The target was an anti-sigma factor antagonist from Bacteroidota.

Target sequence: MIFTYKSNSKDTVNVYSLRGELISKDQAAPLLEEVDTAISKNSTKILLNLSDLKYMNSSGLNVIINILTRARKAGGDLAICCVNKKINELLVITKLNSVFNVCDDEEKAVKLLSQ

Starting minibinder sequence: DPEEEEEELYLELISAILEFIDELAKNGGKLSEEEVEKYLREIKRLAKKLSKKLLRNAMKAMKALFKDEFGDKGEEFVKELEKVFEEVLKEKDQ

Computed backbone of the complex, before any changes:
């Protein structure tokens, strides 16, 4: 299974654009290391853009929760955007749709995190 | 903020459940009784901190997460966790 990501920044927000299928924690280890590095430099506003993420399971969900927890513990926050129907169903059934900052698109998510 | 604190506790419990699922998945569903009991104790500890409403939400989430990862093969662990959640709910009624 292929999982990749690209990182950039937009305003004060660290943007990670996820691609492929996220089905295990091992796939996300480089992403988590990069997030930890950003947080250590006080860059604590994290956006995950899921527009090219075709699938994730419960293990992928745990990755997102870990990033959220690390960001909030450091005084920042996490938003996710461009969630597909299948991922949205997983968020709804776990009641995480009301806990996560879910935005329709990247620009709305950056605006939310920049407030 | 009480609502923000309850969200954090909910996330901690969901994450603990996911750590259990991840460890089971890495080991082909075969953890020792001691390892299983360790996860159940941690989940119970976190569950005690939640309101009854959030605990019922967490139980629904737990069932969905085990089914997503293991299908029908997760049912034995779902039943064990249901006992833990029901025990905690009963304690909150006293």
């Amino acid at each position: 299974m292929i999982f990749t990501y690209k990182s950039n920044s937009k305003d004060t927000v660290n943007v990670y654009s996820l691609r492929g299928e996220l089905i295990s924690k091992d796939q996300a280890a480089p992403l988590l290391e990069e997030v930890d590095t950003a947080i250590s430099k006080n860059s604590t506003k994290i956006l995950l853009n899921l527009s090219d993420l075709k699938y994730m399971n419960s293990s992928g969900l745990n990755v997102i929760i870990n990033i959220l927890t690390r960001a909030r513990k450091a005084g920042g926050d996490l938003a996710i955007c461009c969630v597909n129907k299948k991922i949205n169903e997983l968020l709804v059934i776990t009641k995480l749709n009301s806990v996560f900052n879910v935005c329709d698109d990247e620009e709305k998510a950056v605006k939310l995190l920049s407030q | 903020d009480p609502e923000e604190e309850e969200e954090e506790l909910y996330l901690e419990l969901i994450s603990a459940i996911l750590e259990f699922i991840d460890e089971l998945a890495k080991n082909g569903g075969k953890l020792s009784e001691e390892e299983v009991e360790k996860y159940l104790r941690e989940i119970k500890r976190l569950a005690k901190k939640l309101s009854k409403k959030l605990l019922r939400n967490a139980m629904k989430a737990m069932k969905a997460l085990f089914k997503d990862e293991f299908g029908d093969k997760g049912e034995e662990f779902v039943k064990e966790l249901e006992k833990v959640f029901e025990e905690v709910l009963k304690e909150k009624d006293q």

All structures and binding effects described here are computed predictions, not experimental findings.

## Variant 1: Positions 7, 15, 22 and 65

This variant changed binder Glu7 to Asp, Ser15 to Asn, Asp22 to Gln and Leu65 to Phe. Glu7 had formed a salt bridge with target Arg72, Ser15 had made only glancing contacts, and Leu65 had rested on target Ser58 and Thr94. Asp22 had paired with target Lys25 and hydrogen-bonded to Ser59 and Asn62.

Together, the mutations were predicted to disfavor complex formation. Both salt bridges disappeared, perhaps outweighing new contacts from Asn15 to target Asn62 and Phe65 to target Leu61, though no single mutation could be blamed. The starting design remained the parent, meaning the best design so far, which only a predicted improvement could replace.

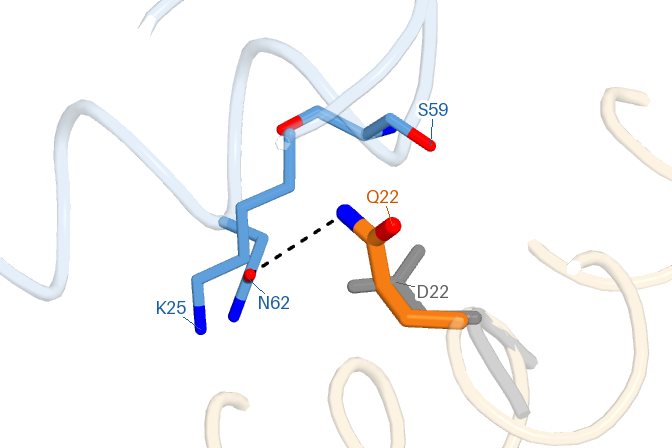
Binder Asp22 to Gln, with the old side chain gray, the new one orange, and target Lys25, Ser59 and Asn62 blue. Only one of the repeated predictions is pictured each time, with dashes for its possible hydrogen bonds; only those that persist from model to model count as bonds in the text.

## Variant 2: Tyr10 to Ile

Tyr10, on the binder's first helix, had hydrogen-bonded to the backbone of target Thr94 and lain against Lys95 and Leu96. When Ile replaced it, predicted binding weakened. Ile10 made no lasting target contact, probably because it lacked both the ring's reach and the hydroxyl group.

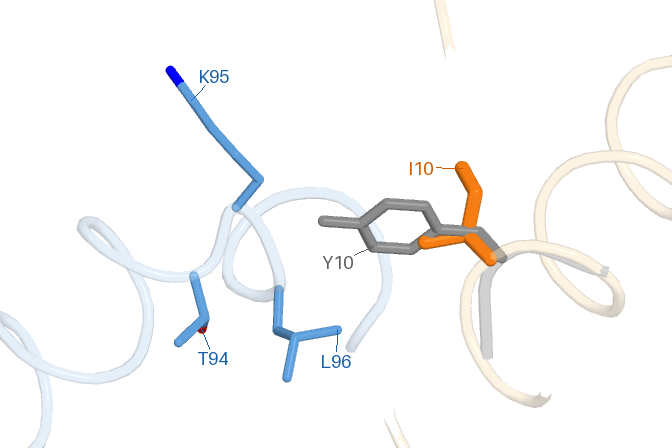
Binder Tyr10 to Ile, with target Thr94, Lys95 and Leu96.

## Variant 3: Tyr10 to Gln

The same tyrosine, spanning target Thr94 through Leu96, became Gln. The modelled interface was likely worse than the parent's. Gln10 only grazed target Thr94 and Lys95, and binder Glu7 lost its salt bridge. A flexible amide can donate a hydrogen bond, but apparently could not replace a hydroxyl positioned by a rigid ring.

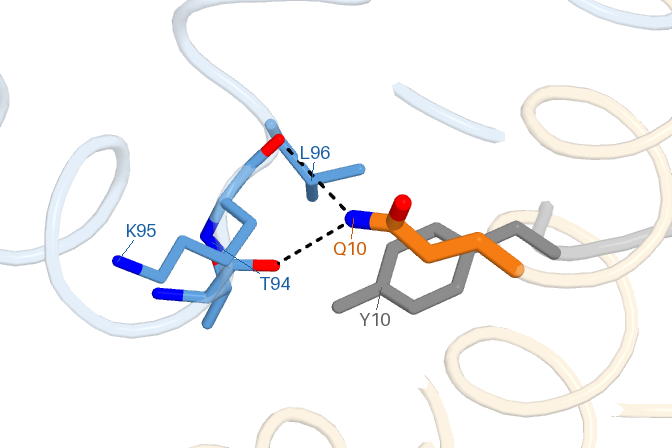
Binder Tyr10 to Gln, with target Thr94, Lys95 and Leu96.

## Variant 4: Glu7 to Val

Binder Glu7 had paired with target Arg72 and touched Val99. With Val in its place, predicted affinity stood about level with the parent's. Val7 kept only the Val99 contact, suggesting that the salt bridge added little. Ion pairs often barely repay the cost of pulling their charges away from water.

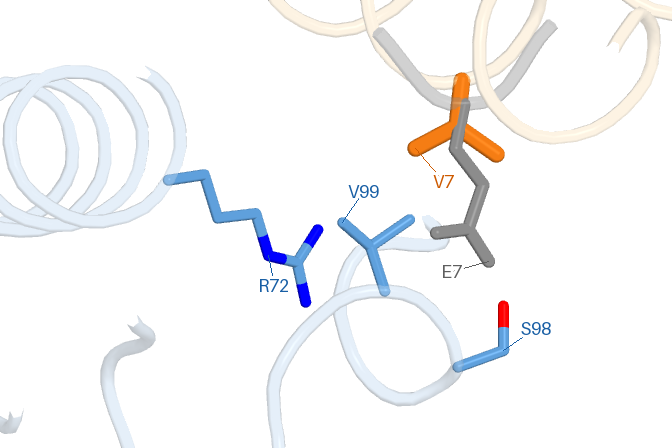
Binder Glu7 to Val, near target Arg72, Ser98 and Val99.

## Variant 5: Glu19 to Arg

Binder Glu19 had made a salt bridge with target Lys25 and a hydrogen bond with Asn62. Introducing Arg brought no appreciable shift in predicted binding. Arg19 lost both interactions and merely brushed Asn62. Tolerance of a charge reversal suggested that this position carried little of the interface.

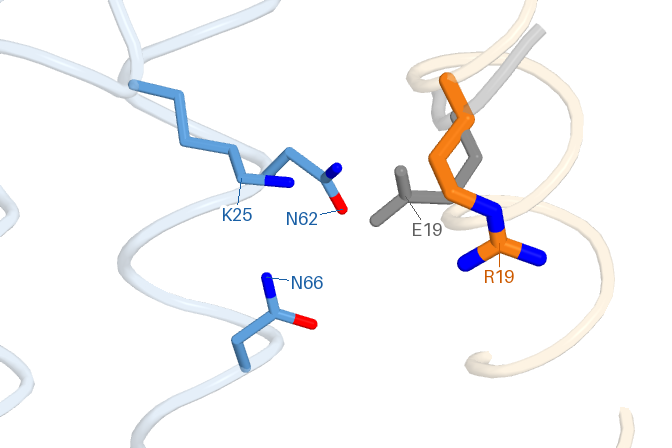
Binder Glu19 to Arg, near target Lys25, Asn62 and Asn66.

## Variant 6: Ala61 to Val

Ala61, on the binder's third helix, had sat against target Thr94. In the model, Val seemed to disfavor complex formation. It reached target Lys95 as well, but binder Tyr10 lost contact with target Leu96, and binder Leu65 with target Ser58. The branched side chain may have crowded a snug site, and Val also suits helices less well than Ala.

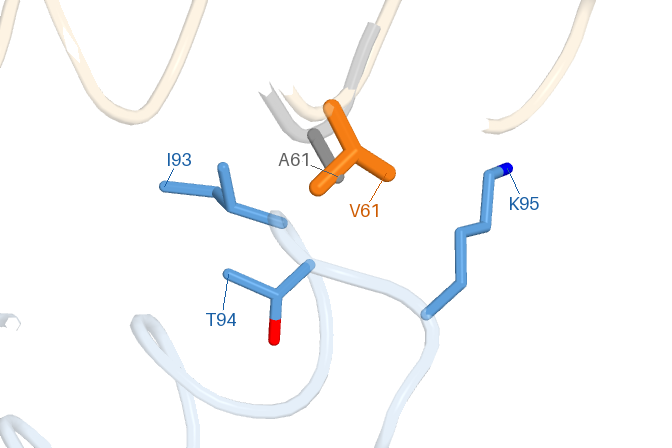
Binder Ala61 to Val, with target Ile93, Thr94 and Lys95.

## Variant 7: Tyr10 to Leu

Leu replaced binder Tyr10, the hydrogen-bond partner of the target's Thr94 backbone. With this mutation in the parent, computed binding was weakened. Leu10 found no stable contact. Since Leu is comfortable in helices, the likely problem was again the missing ring and hydroxyl.

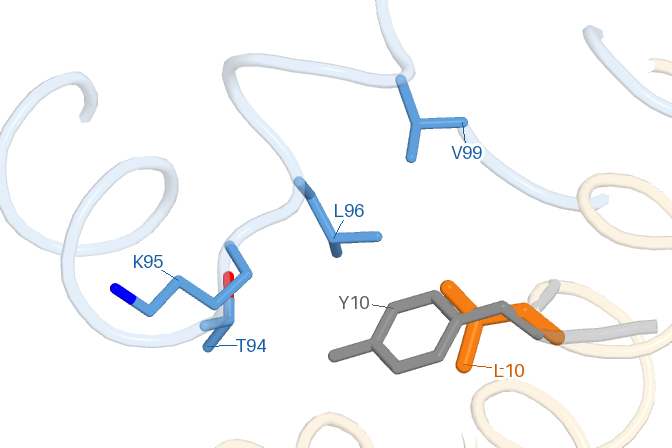
Binder Tyr10 to Leu, with target Thr94, Lys95, Leu96 and Val99.

## Variant 8: Glu69 to Asp

Glu69, on the binder's third helix, had hydrogen-bonded to target Asn57 and Ser58. With Asp there, the modelled interface was likely equal to the parent's. Asp69 bonded to both the backbone and side chain of Ser58, so the shorter acid appeared to find an equivalent grip.

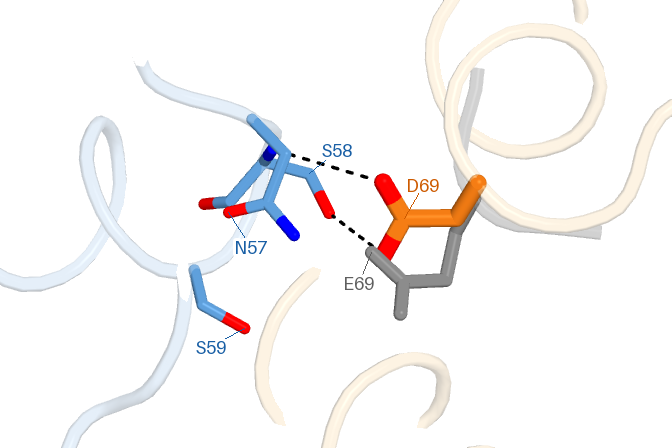
Binder Glu69 to Asp, beside target Asn57, Ser58 and Ser59.

## Variant 9: Positions 15, 18, 65 and 68

This variant changed binder Ser15 to Gln, Leu18 to His, Leu65 to Asn and Asp68 to His. Ser15 had been only lightly engaged. Both leucines had touched target Ser58, with Leu18 also reaching target Asn62 and Leu65 target Thr94, while Asp68 had bonded to the Ser58 backbone.

Predicted affinity stood far below the parent's. Gln15 and His68 made hydrogen bonds to target Asn66 and Tyr55, respectively, and His18 lay against target Leu61 and Asn62. However, Asn65 scarcely reached the target, binder Tyr10 lost its hydrogen bond, and binder Glu19 its salt bridge. Making two leucines polar plausibly spoiled the hydrophobic packing, although their effects were not isolated.

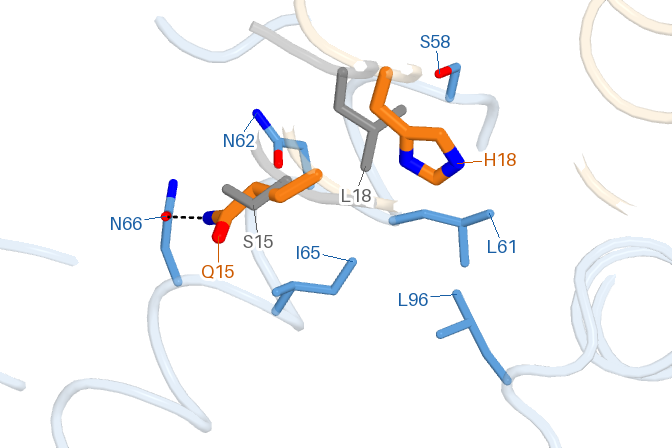
Binder Leu18 to His and Ser15 to Gln, with target residues including Ser58, Leu61, Asn62 and Asn66.

## Variant 10: Positions 10, 11, 18 and 68

The binder mutations were Tyr10 to Leu, Leu11 to Phe, Leu18 to Gly and Asp68 to Glu. Leu11 had nestled among target Ile65, Leu68 and Val99, Tyr10 had held target Thr94, and the other two had met target Ser58.

The combination was predicted to strongly disfavor complex formation. The binder could not be placed reliably, so contacts offered no explanation. Tyr10 to Leu had been unfavorable alone, and a bulkier residue at 11 or a helix-loosening Gly at 18 may have added to the cost.

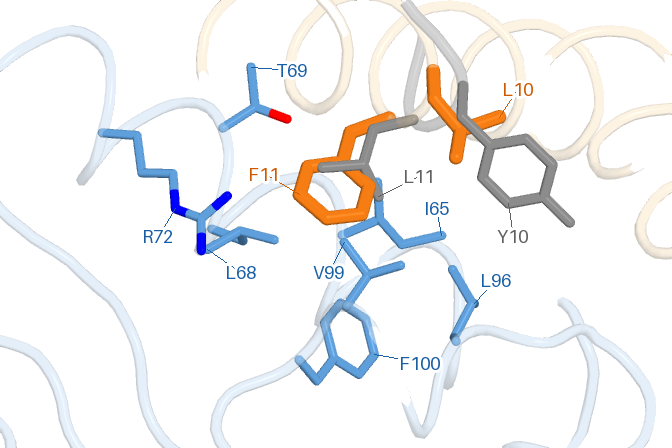
Binder Leu11 to Phe and Tyr10 to Leu, with target residues including Ile65, Leu68, Leu96 and Val99.

## Variant 11: Asp22 to Glu

Binder Asp22 had linked target Lys25, Ser59 and Asn62 through a salt bridge and hydrogen bonds. Introducing Glu gave an improvement in predicted binding, and this variant became the parent. Glu22 only skimmed those residues, so the contacts did not explain the gain. Glutamate's greater preference for helices was one possible reason.

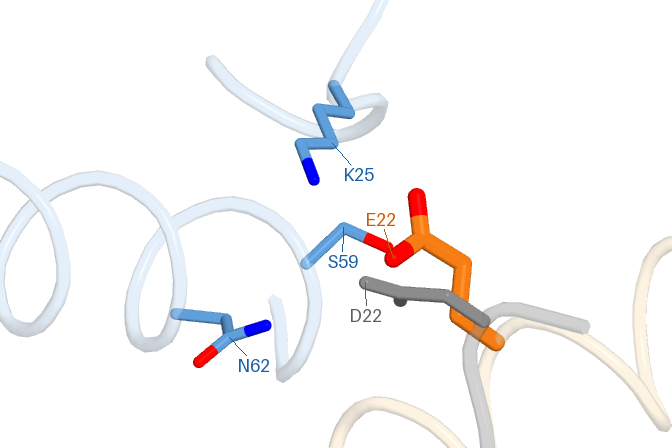
Binder Asp22 to Glu, with target Lys25, Ser59 and Asn62.

## Variant 12: Ile14 to Tyr

In the new parent, binder Ile14 had lightly touched target Ile65 and Leu96. When Tyr was introduced, predicted binding weakened. Tyr14 nevertheless packed against target Thr94 and Leu96 and bonded to the Thr94 backbone. Binder Tyr10 already used that site, so a second large ring may have caused crowding.

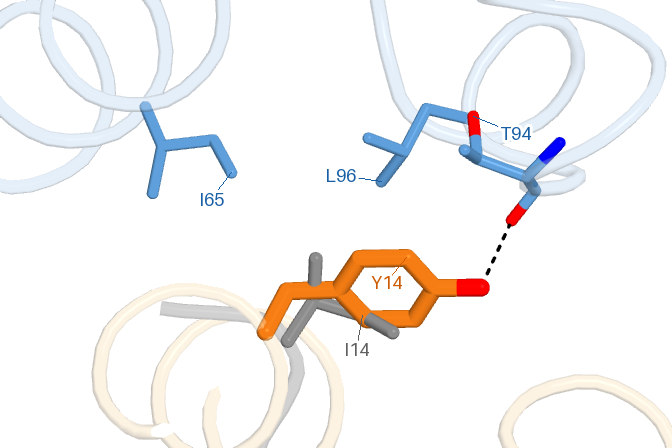
Binder Ile14 to Tyr, with target Ile65, Thr94 and Leu96.

## Variant 13: Ser15 to Asn

Binder Ser15 had acquired a hydrogen bond to target Asn62 in this parent. With Asn substituted, the computed interface was likely worse. Asn15 leaned on target Ile65 and made no such bond, suggesting that the small hydroxyl fitted this spot better than an amide.

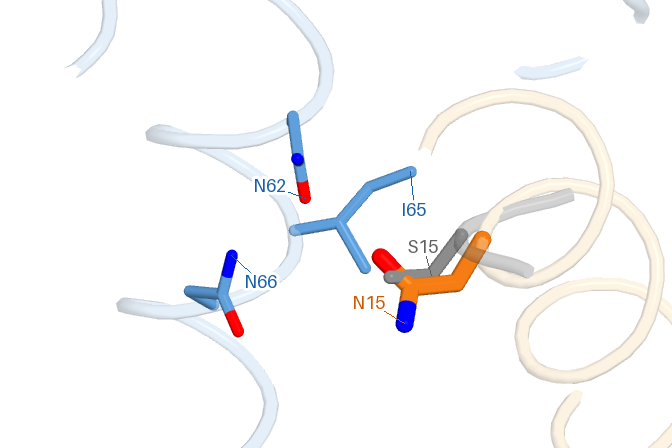
Binder Ser15 to Asn, near target Asn62, Ile65 and Asn66.

## Variant 14: Ile21 to Phe

Binder Ile21 had just reached target Ser58. After its mutation to Phe, predicted affinity stood above the parent's, and Phe21 was carried forward alongside Glu22. The ring made no persistent target contact itself. Elsewhere, binder Leu65 and Glu69 gained contacts around target Ser58, while binder Leu18 and Ala64 lost some packing. The benefit may have been indirect, through a change in how the binder's helices sat together.

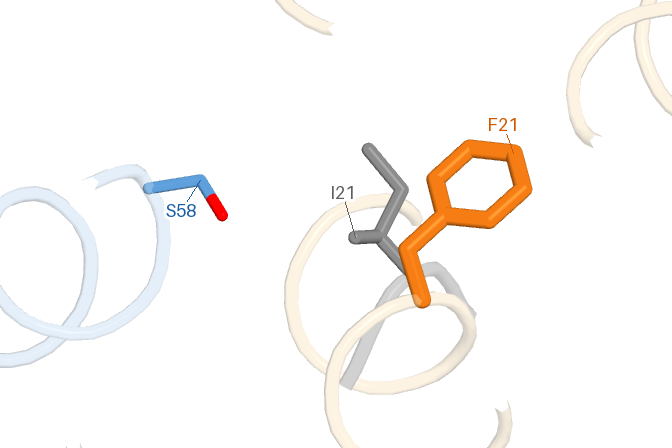
Binder Ile21 to Phe, with target Ser58.

## Variant 15: Lys26 to Arg

Binder Lys26 had formed a salt bridge with target Asp26. Introducing Arg produced essentially no shift in expected binding. The bridge persisted, so either positive side chain seemed adequate, and the parent kept Lys.

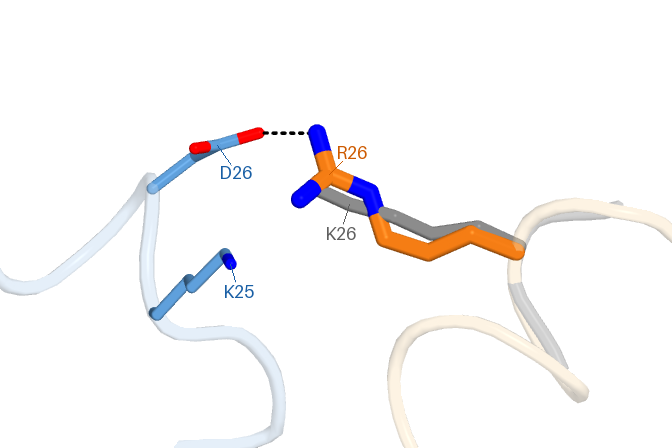
Binder Lys26 to Arg, beside target Lys25 and Asp26.

## Variant 16: Glu69 to Gln

Binder Glu69 had touched target Asn57 and bonded to the backbone and side chain of Ser58. Relative to the parent, Gln was predicted to disfavor complex formation. Gln69 bonded to target Ser58 and Ser59 but lost the backbone interaction. Ser58 lies at the start of a target helix, where exposed backbone NH groups generally welcome a negative charge. That could explain why Asp had been tolerated and neutral Gln was not.

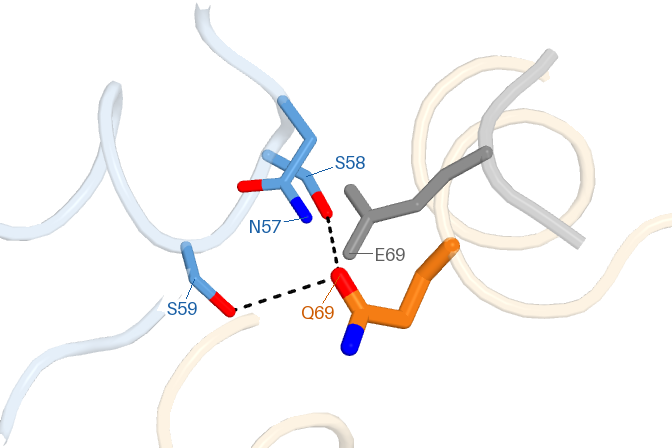
Binder Glu69 to Gln, with the old binder overlaid on the new pose, beside target Asn57, Ser58 and Ser59.

## Variant 17: Ser15 to Gly

Binder Ser15 had retained its hydrogen bond to target Asn62. When Gly took its place, modelled binding weakened. Gly15 made only faint contact with target Asn62 and Ile65, while binder Glu7 lost its salt bridge and binder Glu22 its packing against target Ser59. The missing hydroxyl and a more flexible helix may both have contributed.

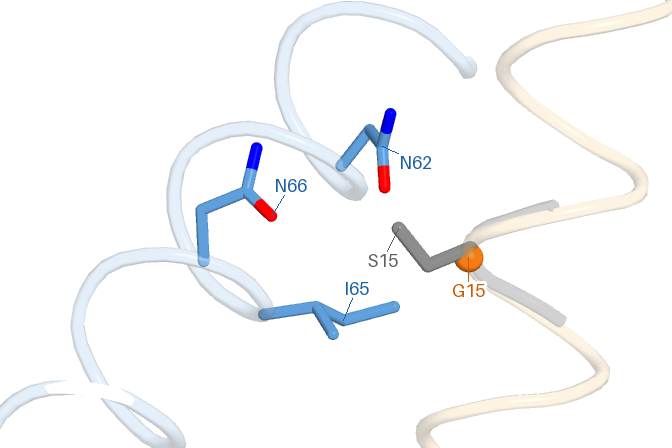
Binder Ser15 to Gly, near target Asn62, Ile65 and Asn66.

## Variant 18: Glu7 to Thr

Binder Glu7, still engaging target Arg72 and Val99, became Thr. The predicted interface was likely on a par with the parent's. Like Val before it, Thr7 kept the Val99 contact without the salt bridge, strengthening the inference that this ion pair was dispensable.

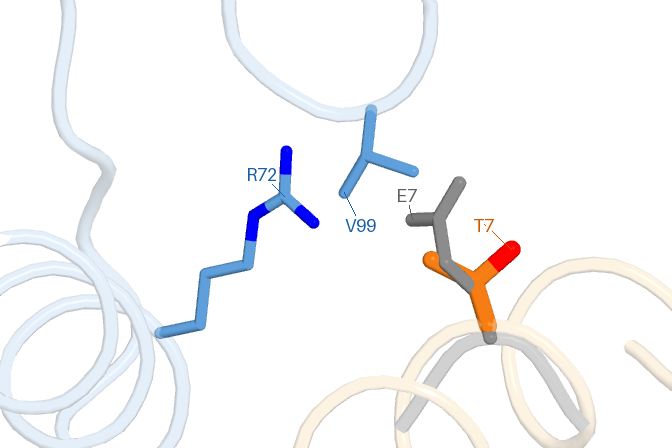
Binder Glu7 to Thr, with target Arg72 and Val99.

## Variant 19: Positions 8, 14, 68 and 69

This variant changed binder Glu8 to Met, Ile14 to Leu, Asp68 to Leu and Glu69 to Asp. In the parent, Glu8 and Asp68 had lacked stable target contacts, Ile14 had grazed target Ile65, and Glu69 had engaged target Asn57 and Ser58.

Predicted affinity stood above the parent's, and all four mutations were kept. Met8 lay across target Thr69, Arg72 and Lys73, Leu14 met target Leu96, and binder Leu68 rested on target Asn57 and Leu90. Asp69 preserved the hydrogen bonds to target Ser58, although binder Glu22 let go of target Ser59. Broader nonpolar packing was a plausible cause, but no mutation could be credited individually.

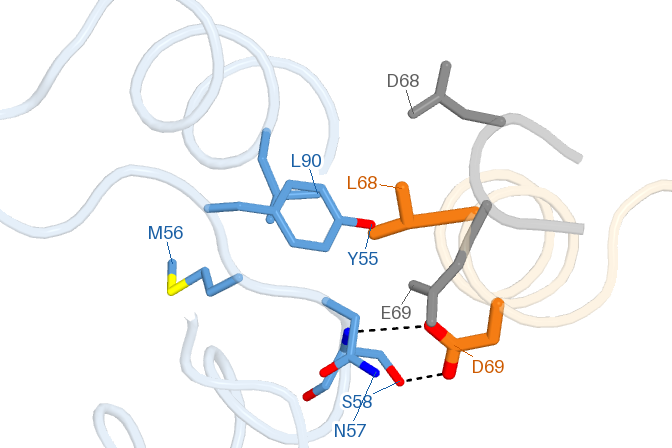
Binder Glu69 to Asp and Asp68 to Leu, with target Tyr55, Met56, Asn57, Ser58 and Leu90.

## The resulting design

Variant 19 was the best overall, with a confidently modelled interface and predicted binding far better than the starting design's. It carried Met8, Leu14, Phe21, Glu22, Leu68 and Asp69.

Final sequence: DPEEEEEMLYLELLSAILEFFEELAKNGGKLSEEEVEKYLREIKRLAKKLSKKLLRNAMKAMKALFKLDFGDKGEEFVKELEKVFEEVLKEKDQ

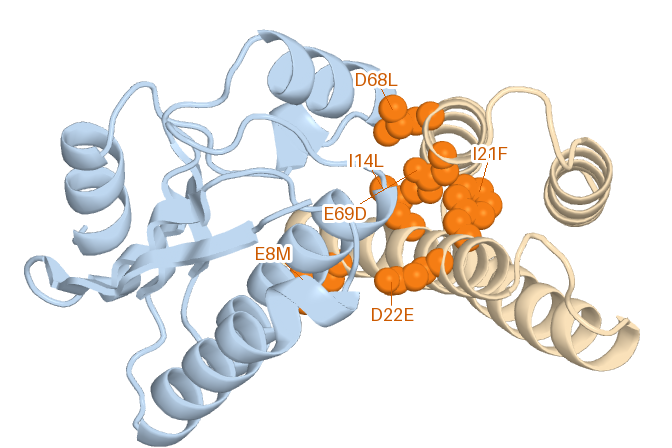
The whole final complex, with the target pale blue, the binder pale orange, and side chains that differ from the start as orange spheres.

The predictions favored a few precisely placed polar groups on the binder: Tyr10 reaching the target's Thr94 backbone, Ser15 beside target Asn62, and an acid at 69, either Glu or Asp, facing target Ser58. Around these, binder Leu11, Leu18 and Leu65 covered a largely nonpolar target surface including Leu61, Ile65 and Val99, while binder Ala61 fitted against target Thr94. Those leucines were mutated only in combinations, so their individual importance remained uncertain. Binder Met8, Leu14 and Leu68 were likewise favored only within a group, whereas Phe21 and Glu22 each helped alone, perhaps indirectly.

The salt bridges from binder positions 7 and 19 appeared optional, and position 26 accepted Lys or Arg. The predictions argued against replacing Tyr10 with Ile, Leu or Gln, putting Tyr at 14, exchanging Ser15 for Asn or Gly, enlarging Ala61 to Val, or neutralizing the acid at 69. More tentatively, they also disfavored trading the central leucines for polar residues or Gly.